Antibody edits against shikimate kinase

The target is shikimate kinase: MPSNPRGGTSALARKPLALLGFMGSGKTVVGALVAARAGARFHDLDLMIEQEAGMTIADIFATRTEAAFRALEKELLPKALTPGSVVALGGGTLIDDANWRLVATQSMTVYLEVPFQAMWGRVHAQSGRPLIAGRSRDEIEALFERRRPRYEESSCRVDGDRPAEVVAAEVMRLWCG

The starting Fv, numbered sequentially along each chain, with H: marking heavy-chain residues, L: light-chain residues and no prefix the target's: VH: EVQLVESGGGLIQPGGSLRLSCVVSGFTFSRYMMSWIRQAPGKGLEWVSVIFRSGRAIYADSVKGRFTISRDSSQNTLYLQMNSLRAEDTAVYYCAREADYLDAWGQGTLVTVSS VL: DIQMTQSPSPLSASVGDRVTITCQASQDVGFELNWYQQKPGKAPKLLIHDGYVLHAGVPSRFSGSGSGTDFTFTISSLQPEDIATYYCQQDFYLPVTFGGGTKVEIK

The predicted pose of the binder on its target:
Amino acid sequence: MPSNPRGGTSALARKPLALLGFMGSGKTVVGALVAARAGARFHDLDLMIEQEAGMTIADIFATRTEAAFRALEKELLPKALTPGSVVALGGGTLIDDANWRLVATQSMTVYLEVPFQAMWGRVHAQSGRPLIAGRSRDEIEALFERRRPRYEESSCRVDGDRPAEVVAAEVMRLWCG
Amino acid sequence: EVQLVESGGGLIQPGGSLRLSCVVSGFTFSRYMMSWIRQAPGKGLEWVSVIFRSGRAIYADSVKGRFTISRDSSQNTLYLQMNSLRAEDTAVYYCAREADYLDAWGQGTLVTVSS
Amino acid sequence: DIQMTQSPSPLSASVGDRVTITCQASQDVGFELNWYQQKPGKAPKLLIHDGYVLHAGVPSRFSGSGSGTDFTFTISSLQPEDIATYYCQQDFYLPVTFGGGTKVEIK
């Protein structure tokens, strides 16, 4: 046989897909769409942390510490990065260089790139959320600008300022061929 | 390797002007926001200004209206134009690359404002 | 502006001692608190970011903890090369602000 028609690898041997991006980039929506279309598992790291702790992330910070939250995050990250899965990472997960190295070596990283103006419109219109409450637009823009260089180290970048279905289709082509 | 090198400091009288330069290498300058931080002799650190990748800038109240931060990505250079200098502007001025934190700093350039 | 109050300042300790520096913010800064080391005549160097995350290449004897308004920086076993001034810095609000510094000396 000129090649092994059943291969030594399958779709399940494919590196996990890790979606990166700032709040409002659509990581969760796009990740869920890609996973559904690929017949793949979807892991949301923040939800995995809440399930392990038995409480919300807000409650973890209120009753334990941020150090406890980050320890759970570091513990669970490898478990999210299973072959053939789609992984949505938390906004602060990749601040830790060891976490970044793990993700970069074990997964296909895709940055869902959304300009600040578009991100602000998405987040501001939807939430009135605690992340924005008490902070100025300038402060949120500074946070956005601080995070971008790490996201831009991703293997691939995708224009995330489009309908989620269009973004998911492009991510599918990059990941699944 | 990441390098930041400040220049343009010196002795100036109150009311004078200076332009500081910071030449960078070892990273893609256009991908980072950049800051100026200063340290008065024997004192602590004070943030002066930040410039976003877009060119939009934010200033400390103590320098607003007198200082202008700018960048020229084609020359890998950050600038600080300092006008209407006062004695309290006397400090070592550092440029720094800002990602999630100030992870790379220059060695600083001394500005002395004295009559 | 957010005021950052460090204590003690200055601090003297012996080689091998556990050294603790505290930093108090005038308002809740979440977890957005960084620690820098500055040796005489040198630029500051990042040691710890986001309250407790050790920056790459920094020895494990350095650690940080805390959140909100109260933060702690610890050197578990002081070494001669740790003679420096240590600064906390918040970056949750603009302008970013630094503590007054803690000069650590060896007895």

Every structure and effect we discuss is a model's prediction, unverified by experiment.

Trial 1. The predicted verdict on H:M33E, H:D100R, L:F31G and L:L94F is greatly reduced binding. The model cannot place this variant reliably, so we reason from the old contacts. H:M33, in CDR-H1, lies against E145 and R146, and H:D100, in CDR-H3, forms a salt bridge with R147. The new charges may be repelled by E145 and R147, while glycine removes a ring touching F61 and E66. We cannot single out one cause.

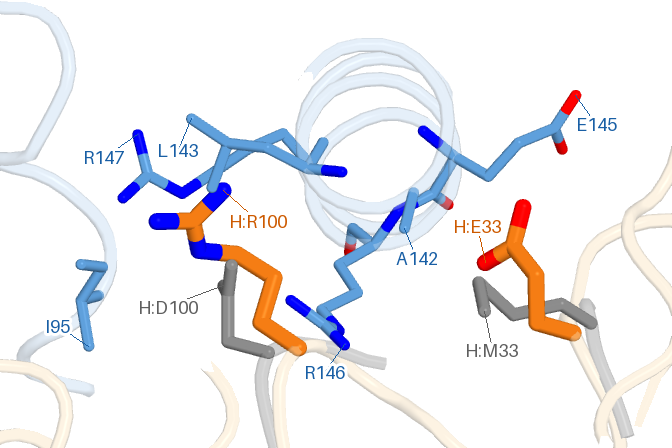
H:D100R and H:M33E laid onto the starting pose near E145, R146 and R147, with old side chains gray, new ones orange and target residues blue. Throughout, dashed lines are the polar contacts of just the one model drawn; the text follows the consensus of the predictions, so the two can differ.

Trial 2. For H:F52Y with L:V53Y, the computed binding call is a loss. In CDR-H2, H:Y52 still rests against E141, A142 and E145 and adds a hydrogen bond to the D138 backbone. In CDR-L2, L:Y53 keeps D96, reaches I95 and hydrogen-bonds to R70. These added contacts do not explain the loss, and the starting design stays.

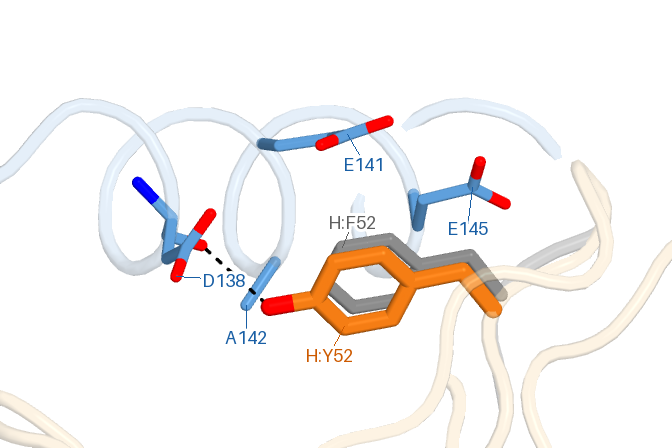
H:F52Y beside D138, E141, A142 and E145.

Trial 3. With L:Y93H, the binder is predicted to be about on par with the running best. This CDR-L3 position touches E139 either way, and histidine adds a hydrogen bond to it. Nearby, L:E32 gains a salt bridge with R135. Either ring seems acceptable, and we leave the edit behind.

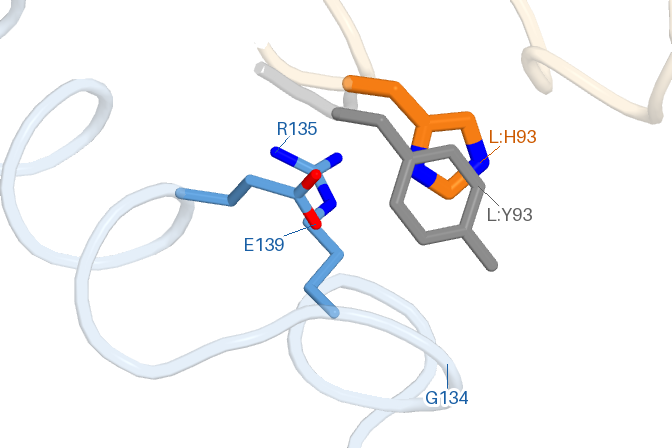
L:Y93H with G134, R135 and E139.

Trial 4. Introducing H:M33L, H:F52Y, H:I58W and L:F92W sharply decreases predicted affinity. No trustworthy pose emerges. The original residues line the helix from D138 to R146 and, for L:F92, touch R135 in the preceding loop. Three larger side chains and a branched one may crowd this surface, but we keep none and cannot apportion blame.

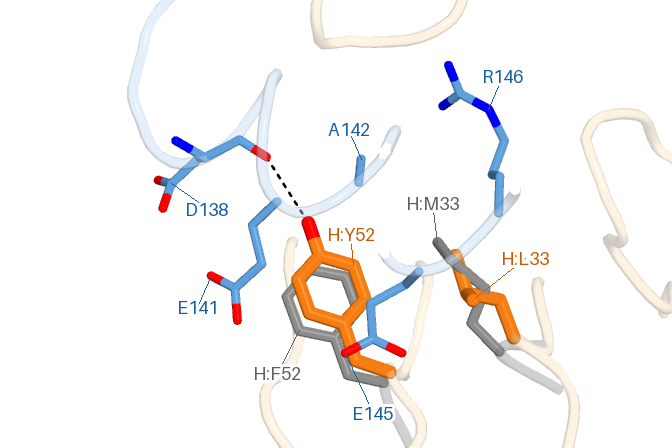
H:F52Y and H:M33L near D138, A142, E145 and R146.

Trial 5. According to the prediction, the variant with H:F52L, H:D100Y, L:V53N and L:Y93H binds better than the running best. H:Y100 gives up the R147 salt bridge and lies against I95, R147 and R150; arginine offers a ring both a long hydrocarbon stem and a flat charged tip. H:L52 retains phenylalanine's partners, L:N53 trades contact with D96 for a hydrogen bond to the D97 backbone, and L:H93 again bonds to E139. H:R53 and H:S54 also gain backbone hydrogen bonds with E145, suggesting that CDR-H2 settles more snugly. All four edits go forward and share the credit.

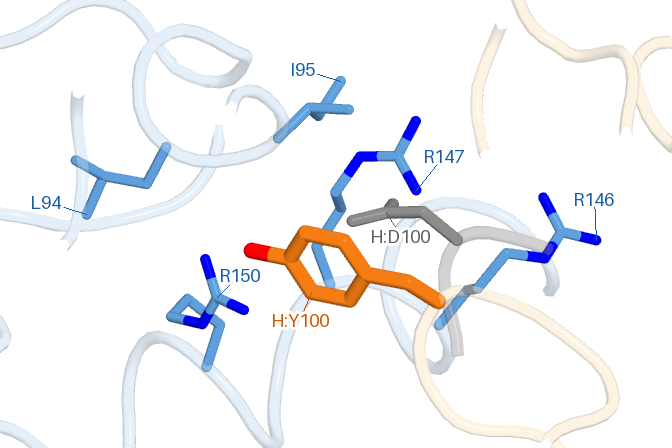
H:D100Y among I95, R146, R147 and R150.

Trial 6. H:M33Y with H:R53E is predicted to be strongly unfavorable. The pose is too uncertain to read. H:R53, in CDR-H2, sits near the like-charged R148 but forms a salt bridge with E152 and touches E145. Glutamate would face both acids, and tyrosine may be too bulky for methionine's place against A142, E145 and R146. We drop both.

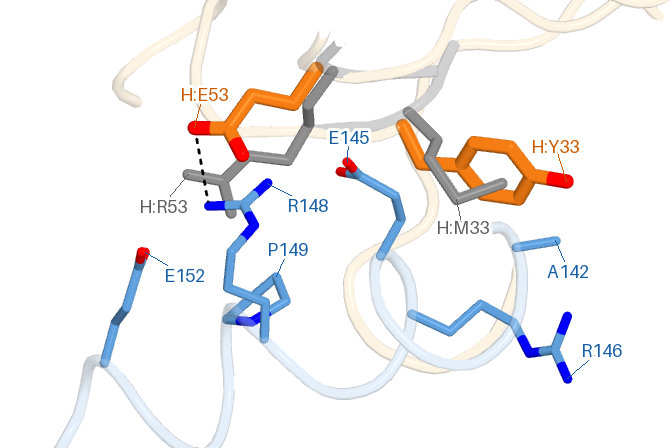
H:R53E and H:M33Y near E145, R146, R148 and E152.

Trial 7. The modelled verdict on L:F92H and L:L94F, both in CDR-L3, is improved binding. L:H92 stays against R135 and adds a hydrogen bond that phenylalanine's ring cannot make. L:F94 keeps D138, E139 and the backbone hydrogen bond to E139, and extends to A142. Together they apparently outweigh the loss of H:R56's salt bridge with E141, and both go forward. Notice that L:L94F was also in trial 1: a losing group does not condemn every member.

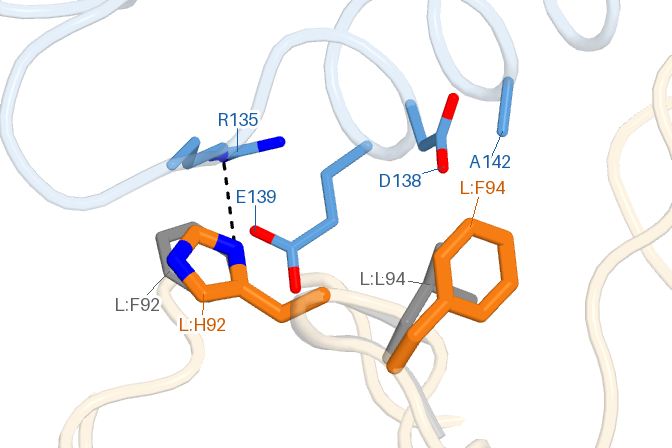
L:L94F and L:F92H with R135, D138, E139 and A142.

Trial 8. For H:M33E, H:L52F, H:E98V and L:F31G, the predicted call is a large loss. H:E33 puts a negative charge beside E145, and H:V98, in CDR-H3, still touches R146 but cannot form a salt bridge. In CDR-L1, L:G31 only grazes E66, where phenylalanine covered E66, A67 and R70. H:F52 keeps leucine's partners, but its neighbors lose their backbone bonds with E145. Any of these could contribute, and the running best stands.

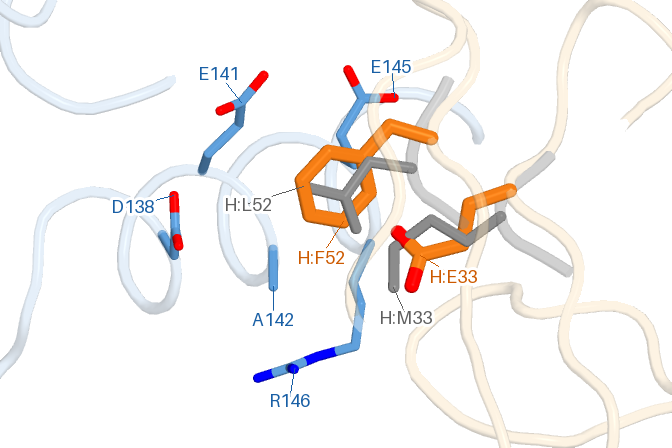
H:L52F and H:M33E along E141, A142, E145 and R146.

Trial 9. With H:R56Y and L:H92E, the binder is expected to be far looser than the running best. The model finds no dependable arrangement. Tyrosine cannot replace the salt bridge from H:R56, in CDR-H2, to D138. Glutamate might seem a natural partner for R135, but it removes the ring resting there. The two effects cannot be separated, and neither edit stays.

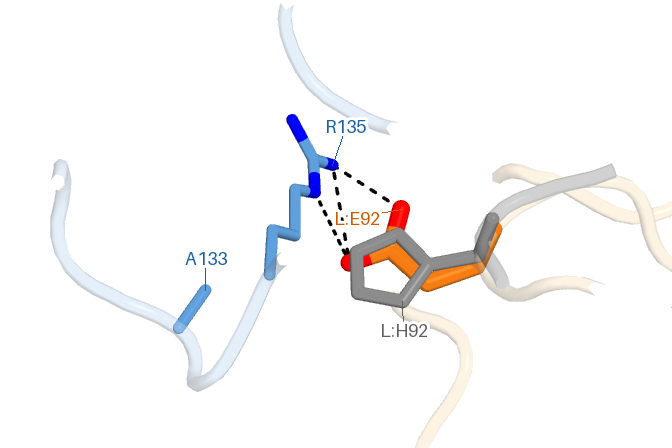
L:H92E near A133 and R135.

Trial 10. Introducing H:E98D, L:D91E, L:H92R and L:F94Y lowers predicted affinity. The shorter H:D98 hardly reaches R146, and L:E91 holds it only through a backbone hydrogen bond, so both acids lose their salt bridges. L:R92 pairs with E66 but brings positive charge beside R135, while L:Y94 gains a hydrogen bond to R146 and lets go of D138. Even charge-preserving edits can evidently miss their partner, and we discard the set.

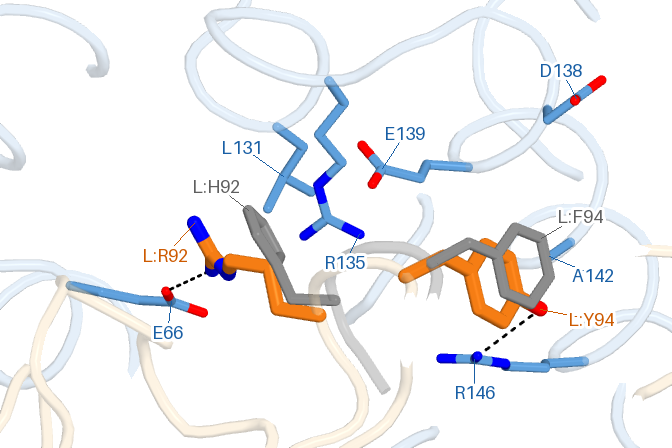
L:F94Y and L:H92R with E66, R135, E139, A142 and R146.

Trial 11. According to the model, the H:Y100W and L:H49N variant binds worse than the running best. Tryptophan reaches L94 and I95 but gives up R146 and the hydrogen bond to the R147 backbone. At the framework position, L:N49 loses histidine's bond to D97 and merely brushes I95. L:Y52 also releases D96. The lost polar contacts may outweigh the larger ring, so we keep the earlier residues.

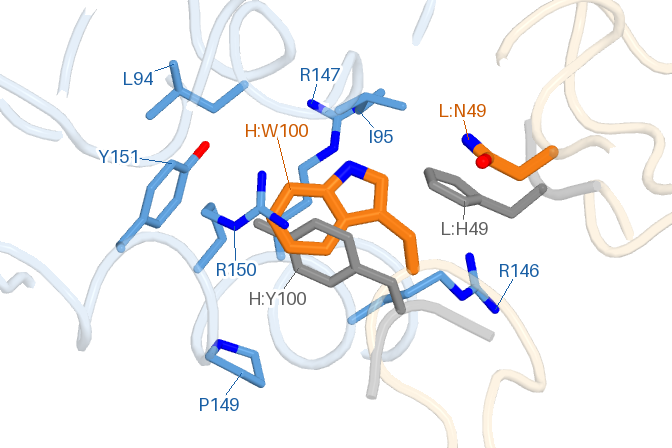
H:Y100W and L:H49N near L94, I95, R147 and R150.

Trial 12. H:Y100E with L:H93Y has essentially no predicted effect. H:E100 touches only R146, giving up R147 and R150, while L:Y93 exchanges the E139 hydrogen bond for contact with R135 as well as E139. The contacts do not readily explain the tie, which cautions us against crediting H:Y100 alone for trial 5. The running best is unchanged.

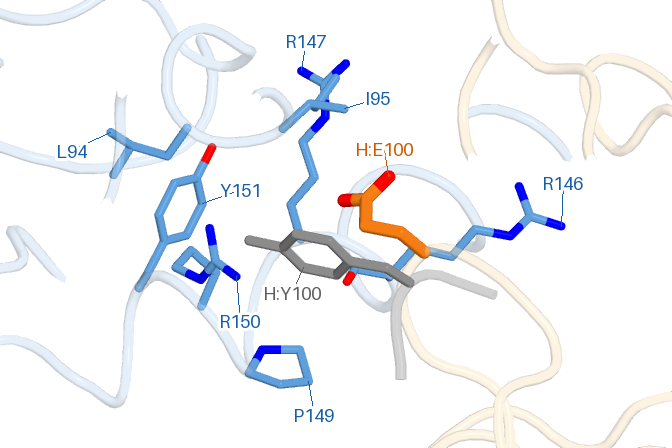
H:Y100E near R146, R147 and R150.

Trial 13. The computed verdict on L:Y52F is reduced binding. Removing the hydroxyl from this CDR-L2 tyrosine removes its hydrogen bond to D96, and the ring now lies against R70. H:I58 also loses D138, and L:H49 sits less closely against D97. Because this edit comes alone, we can infer that the hydroxyl helps seat the binder, and tyrosine stays.

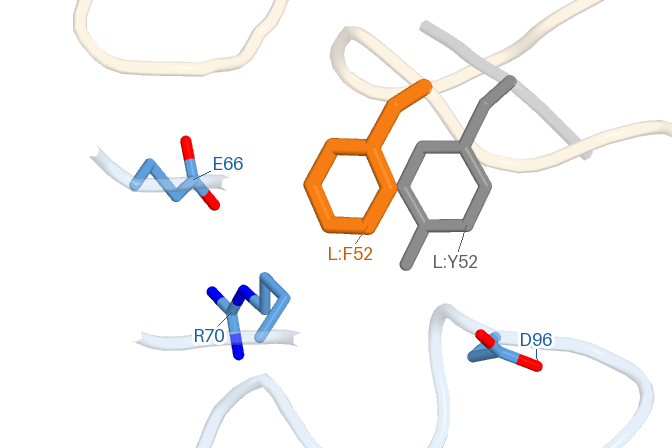
L:Y52F with E66, R70 and D96.

Trial 14. The predicted binding call for L:D91V is a gain. In CDR-L3, aspartate's salt bridge with R146 disappears, while valine stays against R146 and makes a backbone hydrogen bond. H:E98 already pairs with that arginine, so a second acid may cost more to strip of water than it returns. We keep the edit.

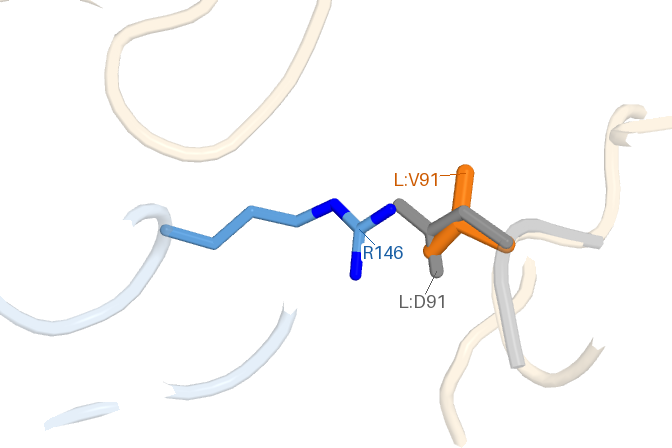
L:D91V beside R146.

The best design overall carries H:F52L, H:D100Y, L:V53N, L:D91V, L:F92H, L:Y93H and L:L94F, and is predicted to bind far better than the start: VH: EVQLVESGGGLIQPGGSLRLSCVVSGFTFSRYMMSWIRQAPGKGLEWVSVILRSGRAIYADSVKGRFTISRDSSQNTLYLQMNSLRAEDTAVYYCAREAYYLDAWGQGTLVTVSS VL: DIQMTQSPSPLSASVGDRVTITCQASQDVGFELNWYQQKPGKAPKLLIHDGYNLHAGVPSRFSGSGSGTDFTFTISSLQPEDIATYYCQQVHHFPVTFGGGTKVEIK

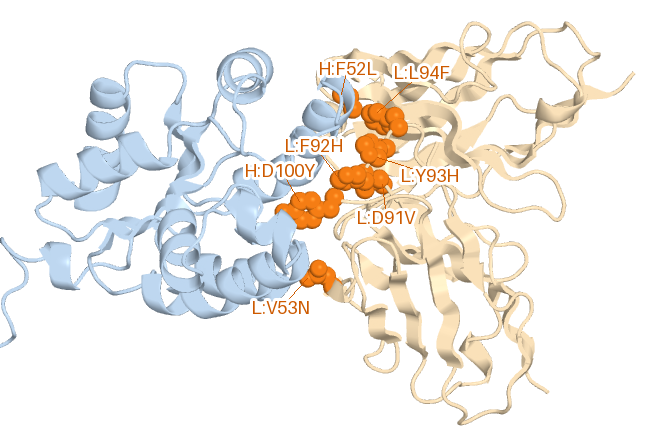
The final complex, with the target pale blue, the binder pale orange and side chains that differ from the start as orange spheres.

So what does this target want? The predictions favor a binder centered on the helix from D138 to E152. At R146, they favor a full-length glutamate at H:98 and a small hydrophobic residue at L:91. Arginines at H:53 and H:56 meet E152 and D138, while H:M33, H:L52 and L:F94 cover the helix between them. H:Y100 lies along R147 and R150, although glutamate is tolerated there alongside L:H93Y.

Around that helix, the predictions favor neutral rings and hydrogen-bonding side chains: L:F31 against E66, A67 and R70, L:H92 at R135, histidine or tyrosine at L:93, and L:H49 and L:N53 at D97. Among these, the case for L:Y52's hydroxyl at D96 is clearest.

They discourage removing that hydroxyl and, less certainly because the edits came in groups, replacing H:M33, placing acids near E145, shortening H:E98, stripping L:31 to glycine, putting tyrosine at H:52 or charging L:92. An extra salt bridge or hydrogen bond does not by itself promise tighter predicted binding.